The binder covers a largely helical surface of a bacterial methyltransferase type 11 domain-containing protein. Hydrophobic helices near the target's N-terminus form one side, and beside them lie a glycine-rich loop, several acidic residues and another hydrophobic patch.

Target sequence: MGILKSFFGNTRKPEGLLGRWMVAGMNRAHAEVADWGMQYLPQTGIAEIAELGCGGGRNVRALLQRYPTAKVTALDYSEISVEKTRRVNQREIQKGRCRIVQGDVSKLPFEDARFDLVTAFETVYFWPGPTESFREVYRILKPGGTFLIVNESDGMKAGDDKWLSAIDGLRIFNQAQLSGFLKEAGFCDITVYHDQKKHWLCLLAMREDS

The starting design is a 65-residue minibinder with two helices: MSKLSDEEKRYLLWFLRKFDDLKEKVRRILKENGIDDVSEDEIEEIAKEIIKIAFEIWKKEFKKD

The predicted pose of the binder on its target:
Amino acid sequence: MGILKSFFGNTRKPEGLLGRWMVAGMNRAHAEVADWGMQYLPQTGIAEIAELGCGGGRNVRALLQRYPTAKVTALDYSEISVEKTRRVNQREIQKGRCRIVQGDVSKLPFEDARFDLVTAFETVYFWPGPTESFREVYRILKPGGTFLIVNESDGMKAGDDKWLSAIDGLRIFNQAQLSGFLKEAGFCDITVYHDQKKHWLCLLAMREDS
Amino acid sequence: MSKLSDEEKRYLLWFLRKFDDLKEKVRRILKENGIDDVSEDEIEEIAKEIIKIAFEIWKKEFKKD
């Protein structure tokens, strides 16, 4: 306890200031990696989008802005995340452009072949399977539809294994593992974008046209 | 025993992955303020406290109506 008081007192860095600085940095980093991945999305043919693991709703808003005529259906397991996402996107919900659903990726509450695009940002780490969850994504995509995965963690950073034991249910997969699970689930035409220095990973996988 | 939501785990993962970067920032702040006799364990204690504070701030902001 002496070193903590010495640090925060003698360096003129109040405890809350550095904490808030880290939260702001985190929010910026998550937005940056998501926007990096979104640049690889199809430009046309996207009318129905599912966002799986919507968190606080920032990426739902970004998708609505990127595809101004599309509808976004967002899903999260957490009631708190669903409520937050509704608040953040309230105006677009009122316009009928988006809806937020509480649900589980292991059994998605959506019809076969409903969506042109399914997105998952920073969430696959916690998906059951994940092949079984990826089969649910395959099922709800239209033929020719696209699944986007964006991870800030590529499974290649030294030291990642200590976080696997510290956070229950966490699994960090590399691109070969993710590609394998996607192929097992029926996806084809898997494209990988990788920022090796930042350890950012983006996969695009397609449901076959027919 | 309270369990973290998947969302809380995702945000905690980000904070923990920045642990080494945060330790370097703590070292720089200490050096800039003339505080030189600090052990590695003490640097880690400072970094862990900053992460704890950040996570609590995030939790309050995220859950606030």
């Amino acid at each position: 306890m002496g070193i903590l008081k010495s640090f925060f007192g003698n360096t003129r860095k109040p405890e809350g200031l550095l904490g808030r600085w880290m939260v702001a940095g985190m929010n910026r980093a998550h937005a940056e990696v998501a926007d990096w991945g979104m640049q690889y999305l199809p430009q046309t043919g996207i009318a129905e989008i599912a966002e799986l693991g919507c968190g606080g709703g920032r990426n739902v808003r970004a998708l609505l802005q990127r595809y101004p005529t599309a509808k976004v259906t967002a899903l999260d397991y957490s009631e708190i995340s669903v409520e937050k996402t509704r608040r953040v996107n309230q105006r677009e919900i009122q316009k009928g452009r988006c809806r937020i659903v509480q649900g589980d990726v292991s059994k998605l509450p959506f019809e076969d072949a409903r969506f042109d695009l399914v997105t998952a940002f920073e969430t696959v780490y916690f998906w059951p399977g994940p092949t079984e969850s990826f089969r649910e994504v395959y099922r709800i995509l239209k033929p020719g539809g696209t699944f986007l995965i964006v991870n800030e963690s590529d499974g290649m950073k030294a030291g990642d294994d200590k976080w696997l034991s510290a956070i229950d249910g966490l699994r960090i997969f590399n691109q070969a593992q993710l590609s394998g699970f996607l192929k097992e689930a029926g996806f084809c035409d898997i494209t990988v974008y990788h920022d090796q220095k930042k350890h950012w990973l983006c996969l695009l996988a397609m449901r076959e046209d027919s | 025993m309270s369990k973290l939501s998947d969302e809380e785990k995702r945000y905690l993962l980000w904070f923990l992955r920045k642990f080494d970067d945060l330790k370097e920032k703590v070292r720089r702040i200490l050096k800039e303020n003339g505080i030189d006799d600090v052990s590695e364990d003490e640097i880690e204690e400072i970094a862990k406290e900053i992460i704890k504070i950040a996570f609590e701030i995030w939790k309050k902001e995220f859950k606030k109506d």

All structures and binding effects here are computed, with none measured. Each variant makes replacements in the working design, the best binder sequence so far.

What happens with E42K and I50Y, both in helix 2? The variant is predicted to bind worse and is set aside. Lys42 touches target Ile3, as the glutamate did. Tyr50 keeps the isoleucine's contacts with target Phe8 and Leu18, adding Met22 and a hydrogen bond to the Leu18 backbone. These gains leave the decline unexplained.

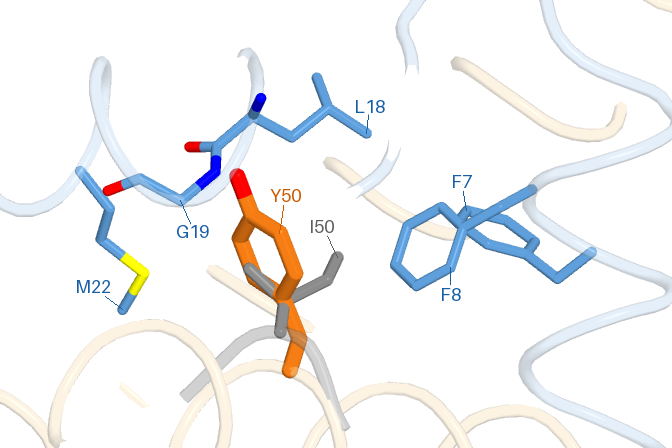
I50Y is shown with the old side chain gray, the new one orange, and target Phe7, Phe8, Leu18, Gly19 and Met22 blue. In every panel, a dashed line is a polar contact in that particular model; some don't hold up in repeat predictions, and the text doesn't count them.

How do R17K in helix 1 and A54K in helix 2 fare? They underperform badly in silico and are dropped. Arg17 had a hydrogen bond to target Ser153 and a salt bridge to Asp160, while Ala54 sat against target Gly19. The variant cannot be placed reliably. Lysine may be a poor substitute for arginine's branched hydrogen-bonding group, or too long for alanine's space.

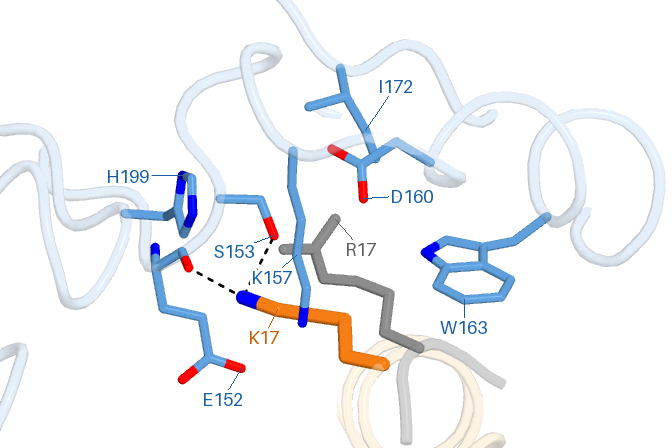
R17K is shown with target Glu152, Ser153, Lys157 and Asp160.

What do E7S and K18Q do in helix 1? The modelled interaction gets stronger, and both enter the working design. Glu7 rested against target Gly55, whereas Ser7 touches Gly53 and hydrogen-bonds to the Gly55 backbone and to Asp76. A small, neutral hydroxyl plausibly suits this loop better than a carboxylate near an aspartate. Gln18 may also contribute, meeting target Met22 where the lysine had no lasting partner.

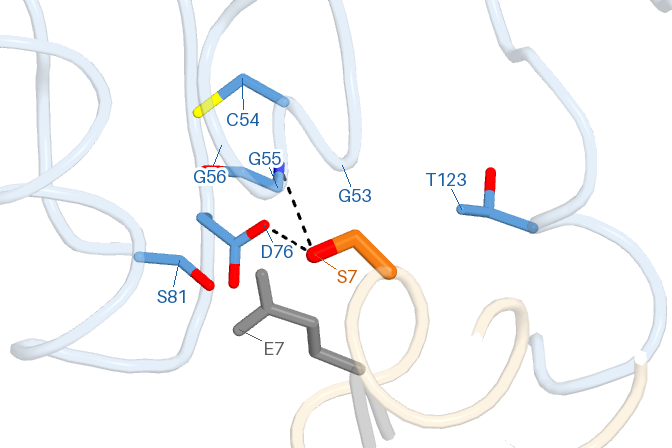
E7S is shown with target Gly53, Gly55 and Asp76.

What about Y11S in helix 1 with D65N at the C-terminus? This variant is predicted to bind better and becomes the working design. Ser11 keeps target Met26 but gives up the tyrosine's contact with His30 and its hydrogen bond to the Gly56 backbone. Binder Arg10 now reaches His30, perhaps using the vacated room. Residue 65 only grazes target Arg87 in either form, though its share cannot be separated.

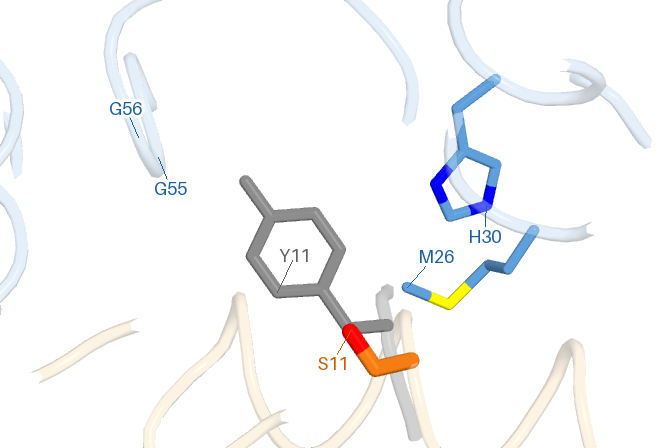
Y11S is shown with target Met26, His30 and Gly56.

Does pairing I53N in helix 2 with N65Y change anything? It is predicted to be neutral, so the working design stands. Ile53 lay against target Glu15, while Asn53 merely skims that area, and Tyr65 remains marginal to target Arg87. Both positions seem to contribute little.

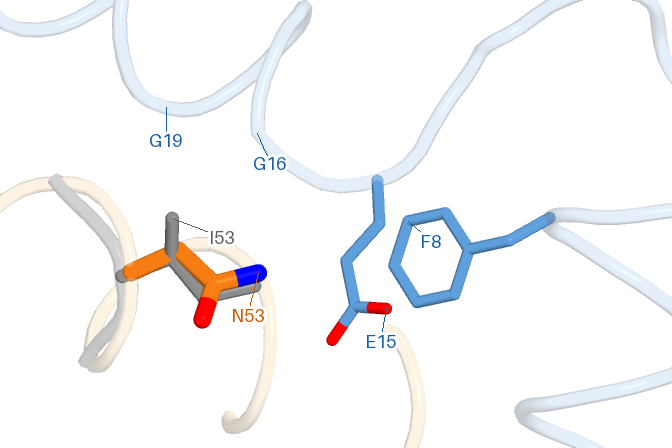
I53N is shown with target Phe8, Glu15, Gly16 and Gly19.

How does helix 1 take D6N and L13F? By the model, the variant is far less likely to bind, and it is discarded. Asp6 had touched target Phe126, and Leu13 nestled among target Trp163, Ile167 and Leu170. No dependable bound structure emerges. A rigid ring might crowd that hydrophobic patch, but this pair alone cannot assign blame.

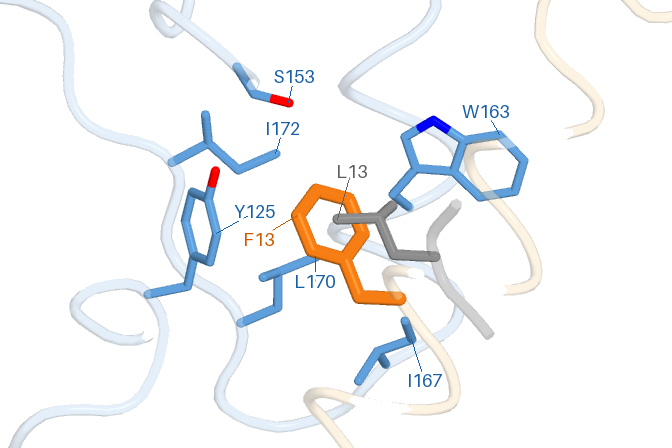
L13F is shown with target Trp163, Ile167 and Leu170.

What follows from W14M and L30M, also in helix 1? The modelled interaction gets much weaker, and neither is kept. Met14 retains target Met26, Ala29 and His30, but lacks the tryptophan's contact with Gly25 and hydrogen bond to Glu152. Met30 adds target Ile3 to the leucine's contact with Phe7. Elsewhere, binder Ser11 loses target Met26 and binder Trp58 loses target Val23. These modest shifts do not readily explain so large a drop.

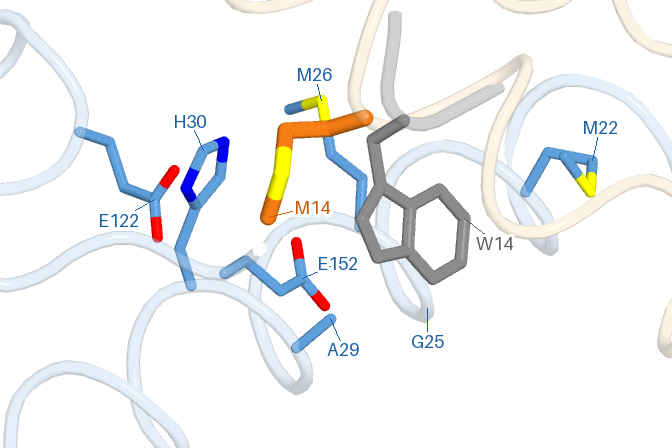
W14M is shown with target Gly25, Met26, Ala29, His30 and Glu152.

What if D6N accompanies A54D? The pair is predicted to be strongly deleterious and is dropped. Asn6 still touches target Phe126. Ala54 lay against target Gly19 and Met22, and Asp54 stays beside Met22 while hydrogen-bonding to the Gly19 backbone. Burying a carboxylate between helices probably costs more than that bond repays, although D6N may contribute.

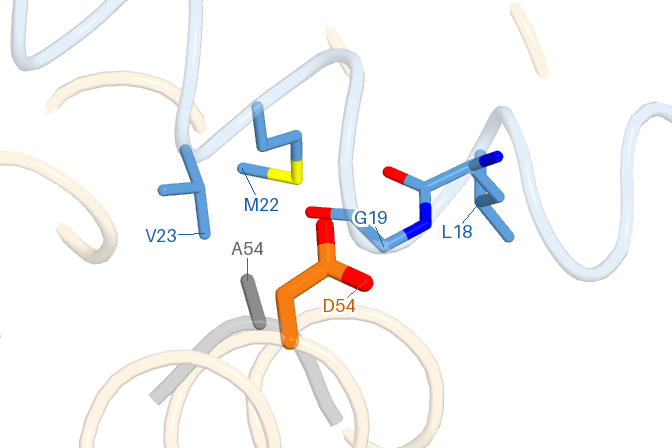
A54D is shown with target Leu18, Gly19, Met22 and Val23.

How do the neighbouring replacements R10Q and S11E perform? The variant is predicted to bind far worse, leaving the working design unchanged. Arg10 had contacted target His30 and Glu122, and Ser11 target Met26. With no trustworthy complex to inspect, one possibility is that removing a positive charge and adding a negative one is unfavorable near acidic Glu122.

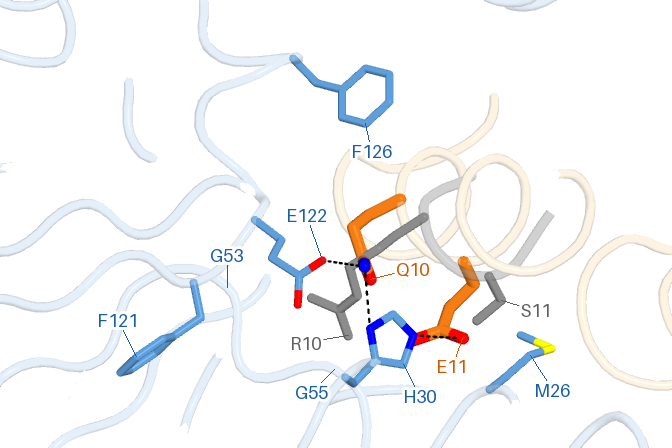
R10Q and S11E are shown with target Met26, His30 and Glu122.

What is the effect of L16W and I29R in helix 1? They underperform in silico and are not retained. Trp16 adds target Ala166 to the leucine's partners, Trp163 and Ile167, but binder Leu13 loses Ile167. Arg29 keeps target Phe7 and gives up the isoleucine's contacts with Thr11 and Lys13. Either crowding at position 16 or looser packing at 29 could be responsible.

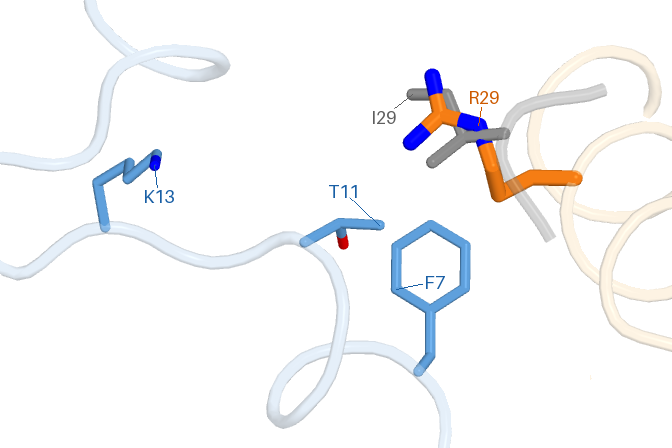
I29R is shown with target Phe7, Thr11 and Lys13.

What does E42F do? It is predicted to be deleterious, so Glu42 stays. The glutamate touched target Ile3, and the ring also reaches Phe7. Binder Val26 and Ile29 lose Phe7, while binder Ile29 and Leu30 pick up target Phe8. The new contact appears to come at the expense of existing packing.

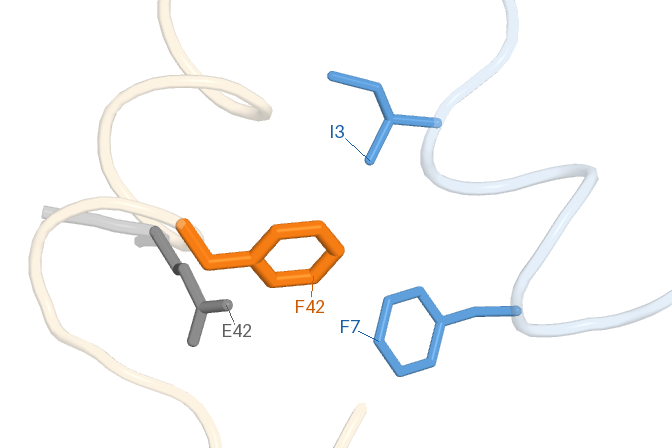
E42F is shown with target Ile3 and Phe7.

And L13F by itself? The variant is predicted to bind far worse and is rejected. Leucine's fit among target Trp163, Ile167 and Leu170 gives way to a complex that cannot be modelled with confidence. This replacement is therefore enough to account for the earlier result with D6N and L13F, probably because the site cannot accommodate a larger, flat side chain.

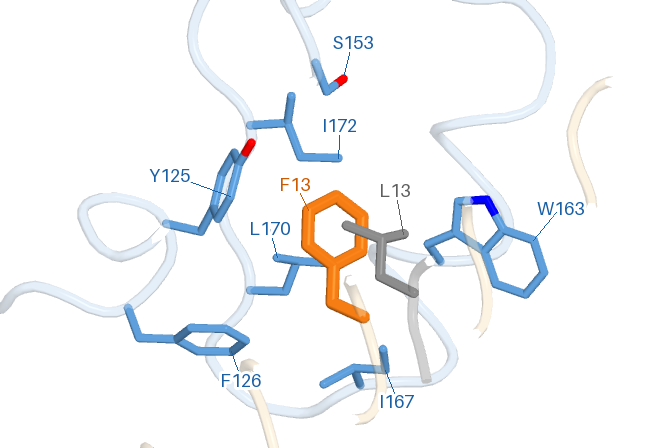
L13F is shown with target Tyr125, Phe126, Trp163, Ile167 and Leu170.

How does helix 2 respond to E49L and F62L? The modelled interaction is about as strong as before, and neither is adopted. Leu49 keeps target Phe8 but loses Leu4. Leu62 holds target Ile80 and Lys84 and makes a backbone hydrogen bond with Arg87, while losing the ring's contacts with Gly55, Gly56 and Ser81. New contacts from binder Ser5 to target Tyr77 and Ser78 may compensate.

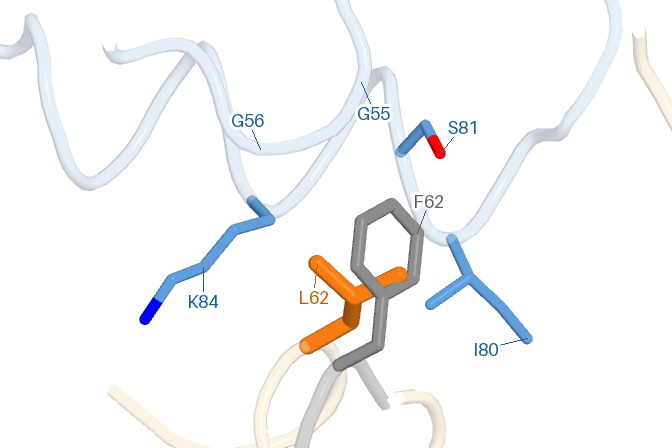
F62L is shown with target Gly55, Gly56, Ile80, Ser81 and Lys84.

What comes of K9R and W14F in helix 1? They are predicted to be neutral and are not carried forward. Like the lysine, Arg9 touches target Phe126 and Ile167 and hydrogen-bonds to the Asp168 backbone. Phe14 covers the tryptophan's surface without its hydrogen bond to target Glu152, suggesting that this bond is dispensable.

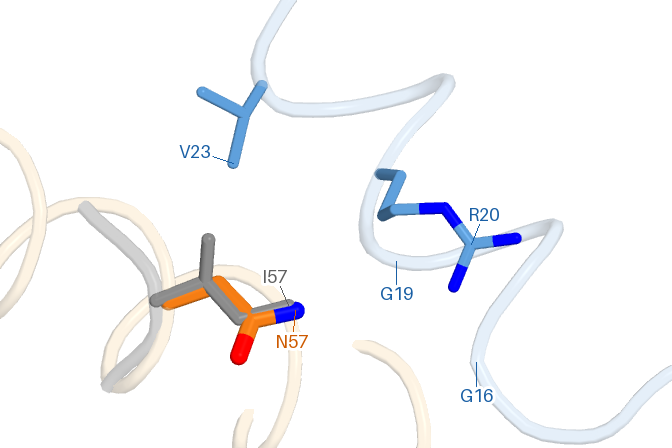
I57N is shown with target Gly16, Gly19, Arg20 and Val23.

That comparison of K9R and W14F comes directly after another on the same working design: what do L30Y and I57N do? The modelled interaction gets much weaker, and both are dropped. Tyr30 keeps target Phe7 and adds Thr11. Ile57 lay along target Gly16, Gly19, Arg20 and Val23, a surface that Asn57 hardly reaches. Losing this hydrophobic cover is a plausible cause, though the larger residue 30 may also matter.

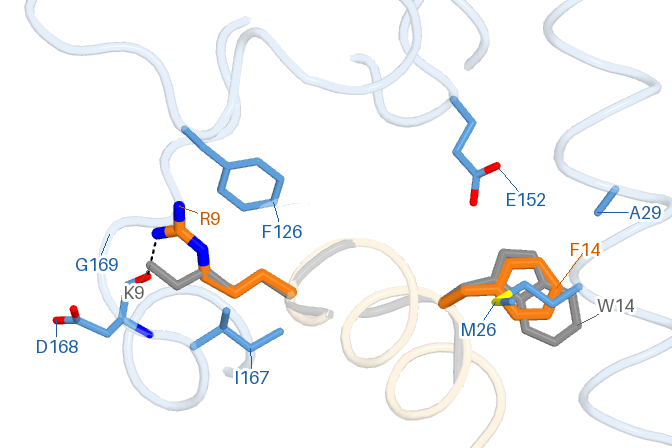
W14F and K9R are shown with target Met26, Ala29, Phe126, Glu152, Ile167 and Asp168.

What happens with W14G? It outperforms the working design in silico and is carried forward. The tryptophan covered target Gly25, Met26, Ala29 and His30 and bonded to Glu152, whereas glycine only brushes Met26. Binder Arg17 leaves target Asp160 and the like-charged Lys157, gaining a salt bridge to Glu122 and a hydrogen bond to Tyr125. Emptying position 14 may let the arginine settle better, which methionine and phenylalanine, still occupying the site, would not allow.

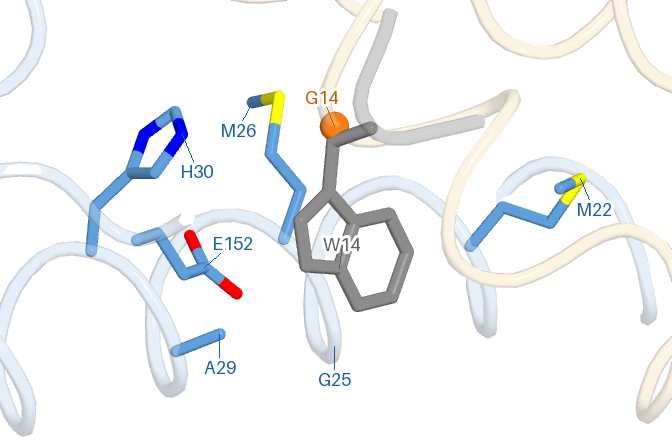
W14G is shown with target Gly25, Met26, Ala29, His30 and Glu152.

How do F15W and L22W fare in helix 1? By the model, the variant is much less likely to bind, and it is set aside. Phe15 had contacted target Met22, Val23 and Met26, and Leu22 target Leu18, Trp21 and Met22. No reliable arrangement is found, so overfilling of this closely packed face is only an inference.

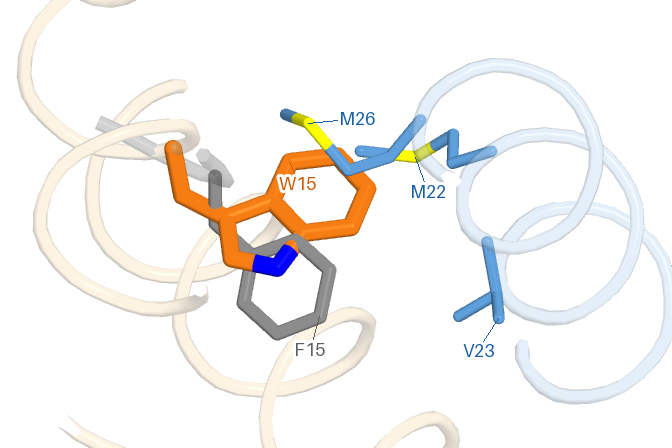
F15W is shown with target Met22, Val23 and Met26.

The best design carries E7S, Y11S, W14G, K18Q and D65N, and is predicted to bind far better than the start, with a confidently modelled interface.

Final sequence: MSKLSDSEKRSLLGFLRQFDDLKEKVRRILKENGIDDVSEDEIEEIAKEIIKIAFEIWKKEFKKN

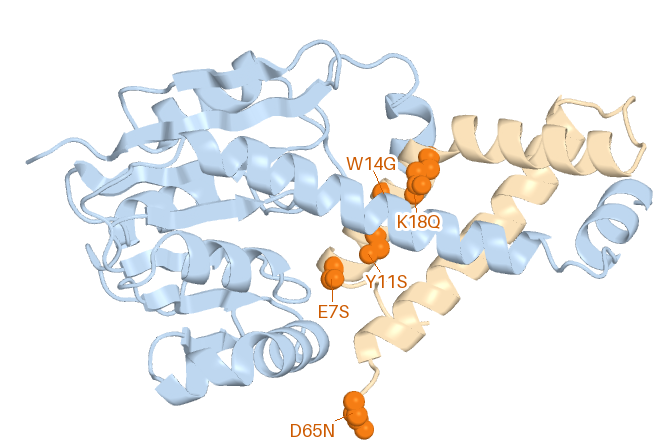
The final complex is shown with the target pale blue, the binder pale orange and side chains that differ from the start as orange spheres.

For this target, the predictions favor closely fitted hydrophobic side chains along its N-terminal helices. Binder Val26, Ile29, Leu30, Ile46 and Ile50 gather around target Phe7, while binder Phe15, Leu22, Ile57, Trp58 and a small Ala54 cover the target helix from Leu18 to Met26. At the patch around target Ile167, they favor leucine at binder positions 13 and 16, with the firmest evidence at 13.

Near target Glu122 and Glu152, the predictions favor binder Arg10 and Arg17, with small residues at 11 and 14. Neutral, polar Ser7 and Gln18 are favored as a pair, although Ser7's loop contacts do not persist in the final model. Phenylalanine at 13 or 42 is best avoided. Paired replacements also warn, less conclusively, against charge at 54, a more acidic 10 and 11, a polar 57 and extra bulk at 15 and 22.